Mutating a nanobody against an Lrp/AsnC family regulator

The target is an Lrp/AsnC family transcriptional regulator from Aggregatibacter actinomycetemcomitans: VRFIQVFADSIIPNFYVVYFLYWKDQHALHPKKLNCNLLVYVQGTFFEEDPELKERFIFEVKLIPQITECHLMAGSYDFILKMWVSDLEEFNSIKNKYLTKDIGIKTLKSEVSLKTVKSTTELPL

The starting binder is a nanobody of 116 residues: QVQLVESGGGLVQPGGRLRLSCAASGFTDDDYIMQWYRQSPGTERELVAAINGLNGRTDYGDSVKGRFTISRDNAKTTVYLEMNSLKPEDTATYYCSALYDGKYYWGRGTQVTVSS

This is the structural model for those sequences.
Amino acid sequence: VRFIQVFADSIIPNFYVVYFLYWKDQHALHPKKLNCNLLVYVQGTFFEEDPELKERFIFEVKLIPQITECHLMAGSYDFILKMWVSDLEEFNSIKNKYLTKDIGIKTLKSEVSLKTVKSTTELPL
Amino acid sequence: QVQLVESGGGLVQPGGRLRLSCAASGFTDDDYIMQWYRQSPGTERELVAAINGLNGRTDYGDSVKGRFTISRDNAKTTVYLEMNSLKPEDTATYYCSALYDGKYYWGRGTQVTVSS
């Protein structure tokens, strides 16, 4: 009985501390801005014939850490972004803040990667 | 609403220094990108420098790299452009701009003149 009481007292205080720290960690993790849980590819087009828009876009993209690759493209779309975000809420936040028609982006198409089948940094020899 | 007010423009001799300020009001967080542009009469507007308010990352136009420095205050509501080694070709109206909440905002501009 005494041994069980001491163990229960020890467990109960630590249990509250652990749950409280776990609860705090869950709240601290809700804005997980750089947990790379989702890989999203974004393609888009500019409103044409404005080189100032392209220069602004290049400057802004370099300043957004969730955008890990950006390429200007020849073909049916003008750019592609590779984005790592914690969740769809973070993705939509970045899109709504930085990838808008007011900054010169005419169209956007975004696709979430379901599975990375191959990824390498080595160029073929 | 968001308002941007530039200050610190003026007349300076070649090789001189000048510091521009852009005071922002109406931001509810520091998740913005603030920029300095400049334009001389008869030219296209040129992006000079940019800073991300949240993380402090910066970038510069090639014509000013190494001479100009963009920074922000501790409250992240004022952005500075420190201009060193000024040249006559730096003469322009300098505009502060912000990308915030999906929209661009512009200040009225401040004149910088580099002349002997």

Residues are numbered sequentially along each chain, not by an antibody scheme. All structures and outcomes here are predictions from a structural model, unverified by experiment.

The target site is mostly helical. One stretch presents hydrophobic Phe59 and Leu63 among charged Glu52, Glu55, Arg56, Glu60 and Lys62, with Pro65 just beyond. Another supplies Lys97 and Tyr98, followed by a loop bearing Thr100 and Asp102. The starting nanobody, our first working design, meets the site with all three CDR loops and part of its framework.

1. Per the model, Asp31→Val probably impairs recognition of the target. This CDR1 aspartate forms a salt bridge with target Lys97 and a hydrogen bond to target Tyr98, while valine can make neither and finds no lasting partner. New contacts elsewhere, including a hydrogen bond from binder Asn52 to Tyr98, apparently do not compensate, and binder Tyr104 loses its bond to target Glu60.

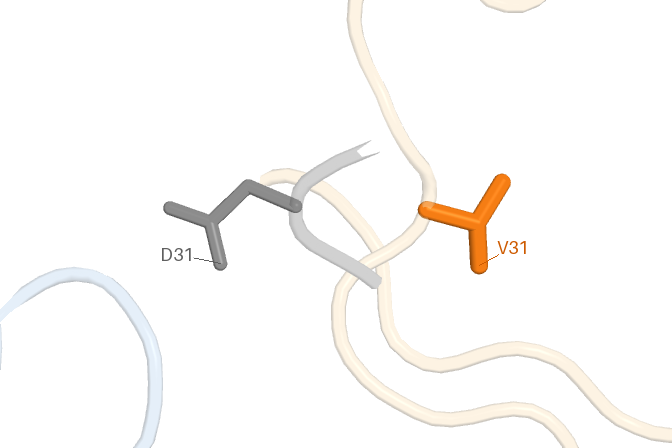
Asp31→Val, with the old side chain gray and the new one orange; target residues, blue in close-ups, are too distant to appear here. Dashes in these pictures mark polar contacts in a single prediction; the discussion ignores those that don't recur across predictions.

2. With Asp59→Ile in place, the binder is predicted to fall far short of the working design. In CDR2, Asp59 rests against target Phe59 and pairs with target Lys62. Isoleucine might suit the aromatic ring, but it gives up the salt bridge, which may be why the model cannot place this variant reliably.

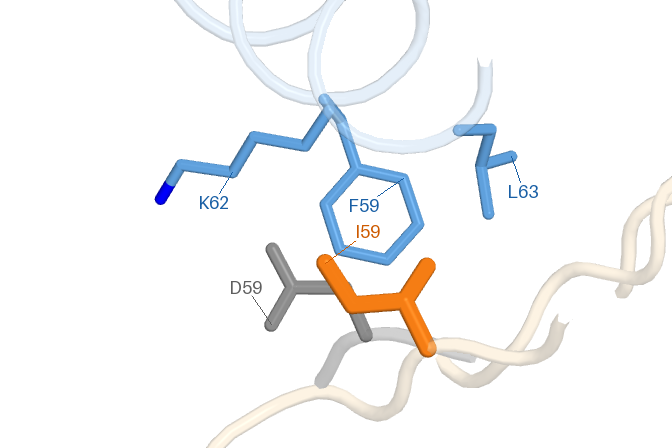
Asp59→Ile beside target Phe59, Lys62 and Leu63.

3. Swap in Asp59→Thr and Asp101→His, and the expected result is a much weaker binder, with no clear binding mode. Threonine is polar but cannot replace the charge facing target Lys62. Binder Asp101, in CDR3, only grazes target Asn96 and Lys97, so the lost salt bridge is the likelier cause, though histidine may contribute.

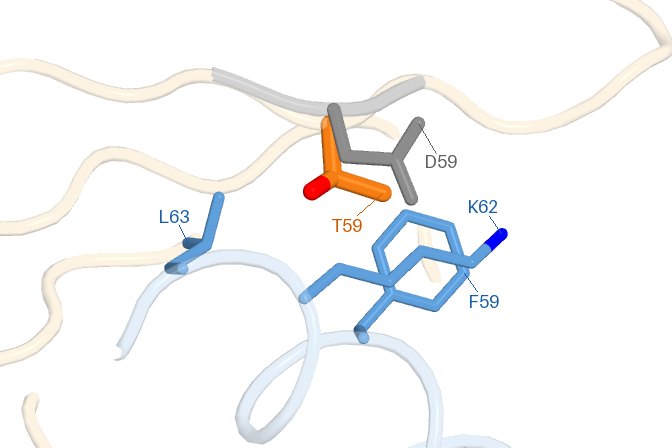
Asp59→Thr with target Phe59, Lys62 and Leu63.

4. Evaluated together, Asp29→Trp and Ile51→Asp give far weaker computed binding than the working design. Asp29 in CDR1 just brushes target Lys97, as Ile51 in CDR2 does target Leu63, and such slight contacts do not explain why the complex becomes uncertain. A charge at position 51, which usually faces a nanobody's core, could disturb CDR2, but neither mutation is tested alone.

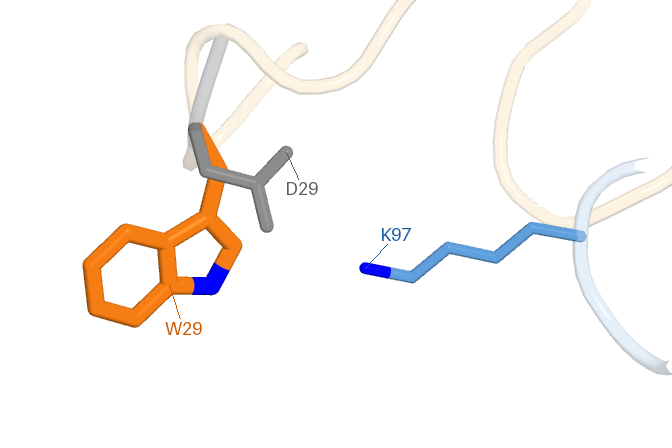
Asp29→Trp near target Lys97.

5. According to the model, Asp31→Gly with Leu99→Val probably impairs recognition severely. Glycine removes the carboxylate that engages target Lys97 and Tyr98, and valine shortens a CDR3 side chain lying against target Glu60 and Tyr98. Either loss could account for the lack of a dependable complex.

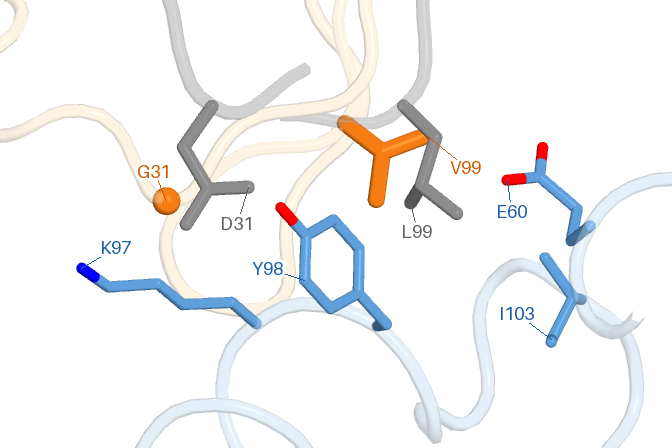
Leu99→Val and Asp31→Gly with target Glu60, Lys97, Tyr98 and Ile103.

6. With Ile33→Thr in place, the binder outperforms the working design in the prediction. This CDR1 isoleucine touches target Glu60, Leu63 and Tyr98. Threonine keeps those contacts and adds a hydrogen bond to Glu60, suggesting that a small hydroxyl side chain suits the carboxylate better than plain hydrocarbon. Elsewhere, binder Tyr37 meets target Glu52, and binder Tyr104 trades its bond to Glu60 for a backbone hydrogen bond with target Asp102. Thr33 is carried forward.

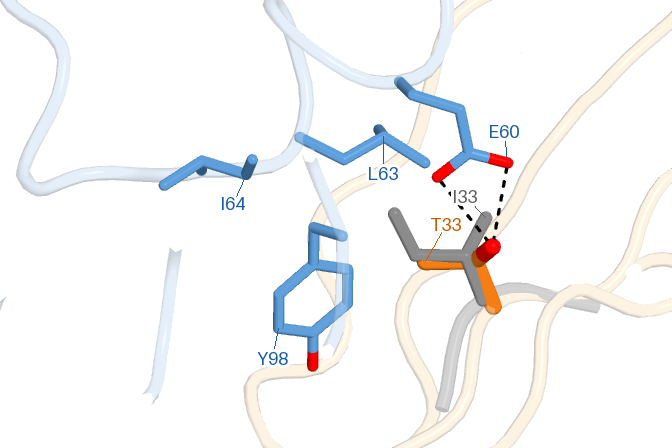
Ile33→Thr among target Glu60, Leu63, Ile64 and Tyr98.

7. Swap in Leu99→Tyr and the nanobody ends up a far weaker binder in the model. Leucine fits against target Glu60, Tyr98 and Ile103. The larger ring may be hard to accommodate with the binder's loops as they stand, but the variant's placement is too uncertain to show this.

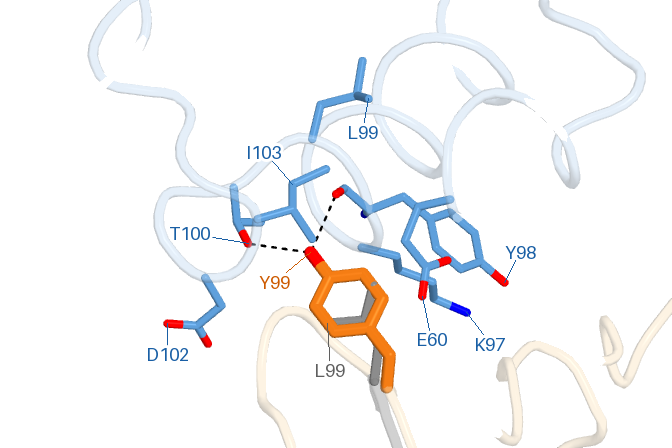
Binder Leu99→Tyr with target Glu60, Lys97, Tyr98, Thr100, Asp102 and Ile103.

8. The next variant combines Thr28→Pro with Leu99→Tyr and is predicted to bind much more weakly than the working design. Thr28, in CDR1, has no stable contact with the target to lose. As with Tyr99 alone, no convincing complex emerges, so proline evidently does nothing to offset the change in CDR3.

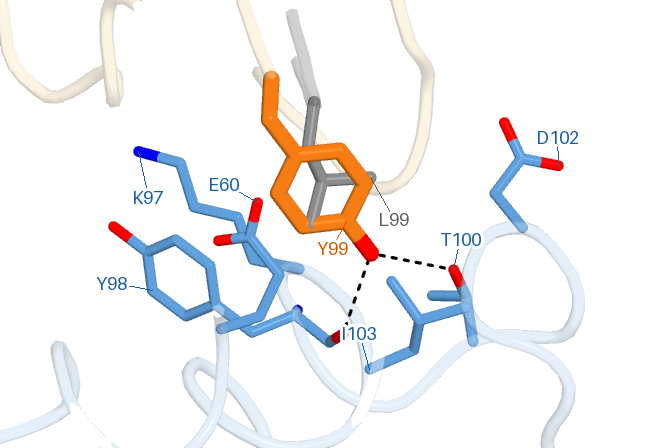
Leu99→Tyr near target Glu60, Tyr98, Thr100 and Ile103.

9. Per the model, Gly53→Leu with Leu99→Tyr probably enhances recognition. Tyr99 retains leucine's contacts with target Glu60, Tyr98 and Ile103, and adds hydrogen bonds to target Thr100 and the Tyr98 backbone. Binder Asp31 and Tyr32 gain backbone hydrogen bonds to Tyr98, although some CDR1 packing is lost. Only Leu53, in CDR2, separates this variant from variant 7, yet like the glycine before it, it makes no persistent target contact. Its effect may be indirect, perhaps through loop shape. Both mutations join the working design.

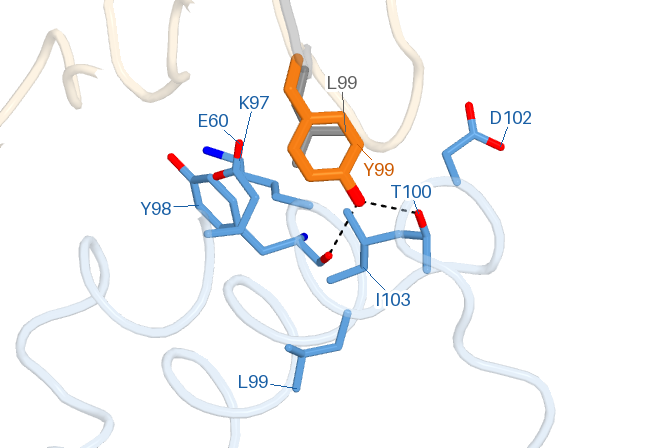
Leu99→Tyr among target Glu60, Tyr98, Thr100, Asp102 and Ile103.

10. With Asp31→Leu and Thr58→Val in place, the binder is expected to underperform the working design by a wide margin, and its position on the target is unresolved. Thr58 in CDR2 hardly reaches target Leu63, whereas Asp31 bonds to target Lys97 and Tyr98. As in variant 1, a hydrophobic residue at position 31 is the main suspect, though Val58 is not cleared.

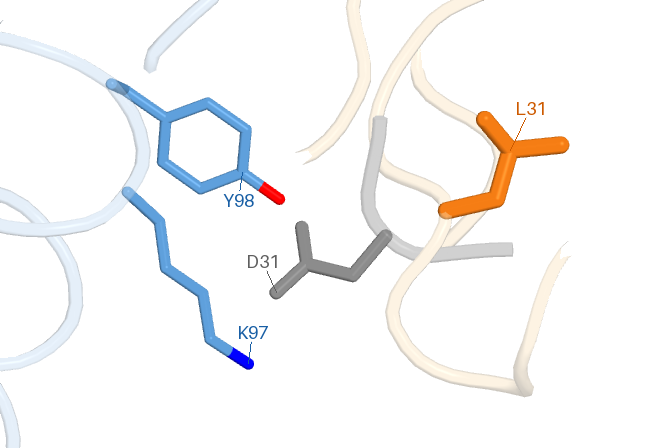
Asp31→Leu beside target Lys97 and Tyr98.

11. Swap in Tyr104→Arg and the result is a stronger predicted binder. The CDR3 tyrosine lies against target Arg56, Asp102 and Ile103. Arginine stays against Arg56 and Asp102 and forms a salt bridge with the latter, which appears to outweigh having the positive Arg56 nearby. The interface also shifts: binder Asp31 and Leu47 gain packing, while binder Gln35 and Asn52 lose hydrogen bonds to target Glu60 and Leu63, respectively. Arg104 is kept.

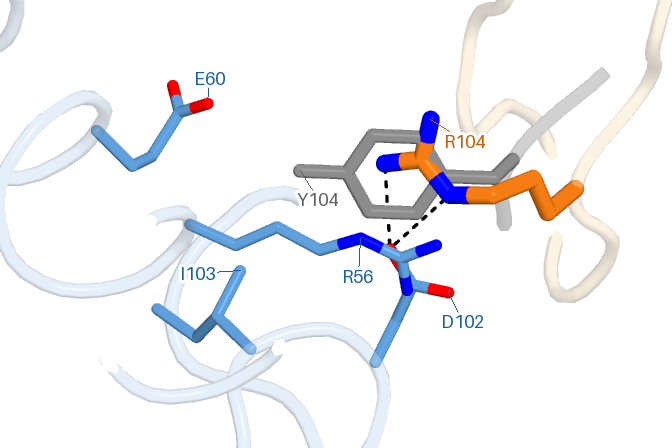
Tyr104→Arg with target Arg56, Glu60, Asp102 and Ile103.

12. Evaluated as a pair, Asp29→Glu and Tyr32→Leu give much weaker modelled binding than the working design, with no settled orientation. In CDR1, Asp29 only skims target Lys97, and Tyr32 reaches target Tyr98 through a backbone hydrogen bond that leucine could in principle keep. The contacts leave the result unexplained, though the aromatic ring may support the loop.

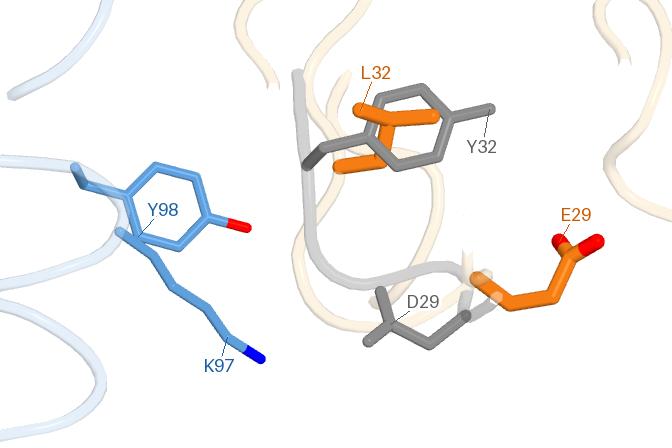
Tyr32→Leu and Asp29→Glu near target Lys97 and Tyr98.

13. The model indicates that Asp31→Gly probably impairs recognition greatly. Asp31 now sits against both target Lys97 and Tyr98, with a salt bridge to one and hydrogen bonds to the other. Glycine removes the side chain and may loosen CDR1, and no reliable complex remains. Made alone, this mutation points directly to position 31.

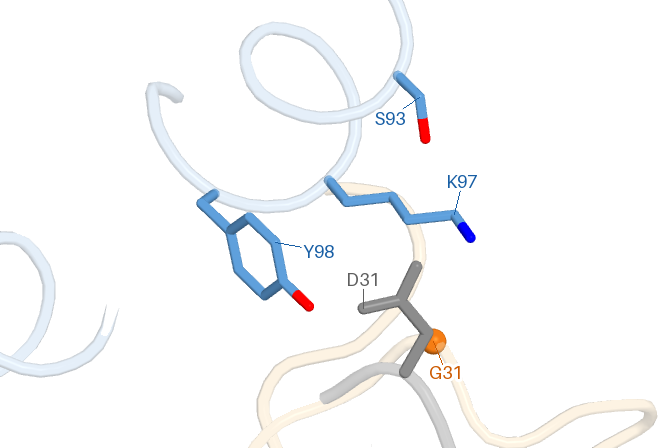
Asp31→Gly with target Ser93, Lys97 and Tyr98.

14. With Asp31→Thr and Arg57→Phe in place, the binder falls far behind the working design in the model and cannot be positioned with confidence. Threonine lacks the charge that pairs with target Lys97, which could be reason enough. Arg57 in CDR2 lies along target Leu63 and Pro65, but the effect of phenylalanine there cannot be separated out.

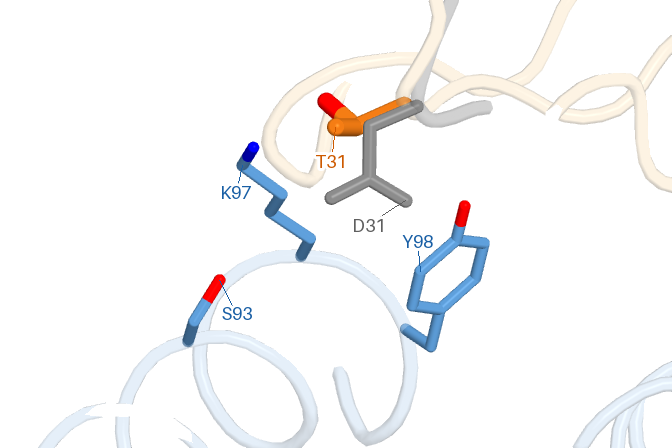
Asp31→Thr beside target Ser93, Lys97 and Tyr98.

15. Swap in Tyr32→Phe and the nanobody is predicted to bind about as well as the working design. The backbone hydrogen bond to target Tyr98 survives, so the binder's hydroxyl seems dispensable. This fits a role for the ring, as proposed for variant 12, without proving it. The working design retains Tyr32.

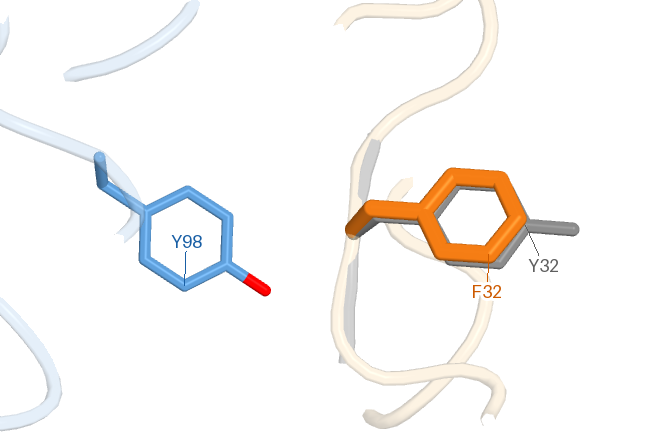
Tyr32→Phe next to target Tyr98.

16. Evaluating Asp31→Asn with Thr33→Tyr gives far weaker predicted binding than the working design, and an ill-defined complex. Asparagine keeps aspartate's shape but cannot form the salt bridge to target Lys97. Tyrosine puts a large ring where the small threonine bonds to target Glu60. Lost charge, crowding or both may be responsible.

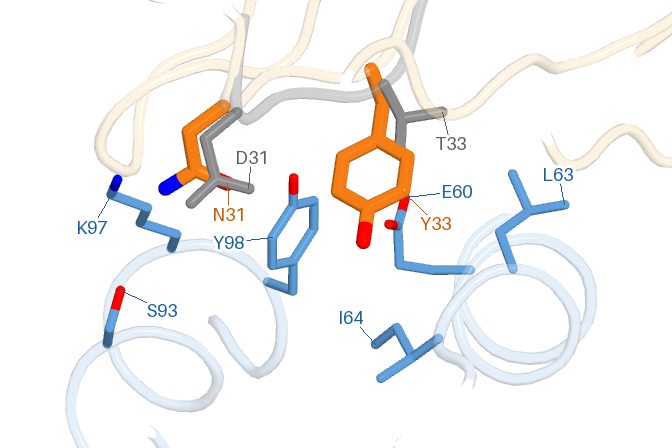
Thr33→Tyr and Asp31→Asn with target Glu60, Leu63, Lys97 and Tyr98.

The best design overall is variant 11, which carries Ile33→Thr, Gly53→Leu, Leu99→Tyr and Tyr104→Arg. It is predicted to bind far better than the starting nanobody, through a confidently modelled interface.

Its sequence is: QVQLVESGGGLVQPGGRLRLSCAASGFTDDDYTMQWYRQSPGTERELVAAINLLNGRTDYGDSVKGRFTISRDNAKTTVYLEMNSLKPEDTATYYCSAYYDGKRYWGRGTQVTVSS

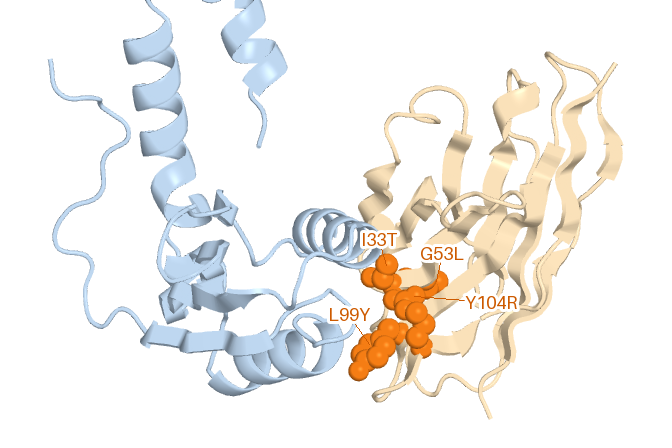
The whole final complex, with the target pale blue, the binder pale orange and side chains that differ from the start as orange spheres.

For this target, the predictions favor a binder with well-placed complementary charges: Asp31 for target Lys97, Asp59 for target Lys62, and Arg104 for target Asp102. They also favor a small hydrogen-bond donor at binder position 33, facing target Glu60, and accept either tyrosine or phenylalanine at position 32. Binder Tyr99, which ends up against target Thr100 and Asp102, is favored only alongside Leu53 among the combinations tried.

The target's hydrophobic patch is covered in the final model, Phe59 by binder Leu47, Ala50 and Asp59, and Leu63 by binder Asn52 and Arg57. Framework Tyr37 and Arg45 engage target Glu52, though no variant tests them. The predictions argue most clearly against removing the aspartate at 31 or 59 and against introducing Tyr99 on its own. More tentatively, since the evidence comes from paired mutations, they discourage bulk at 33, a charge at 51 and loss of the ring at 32.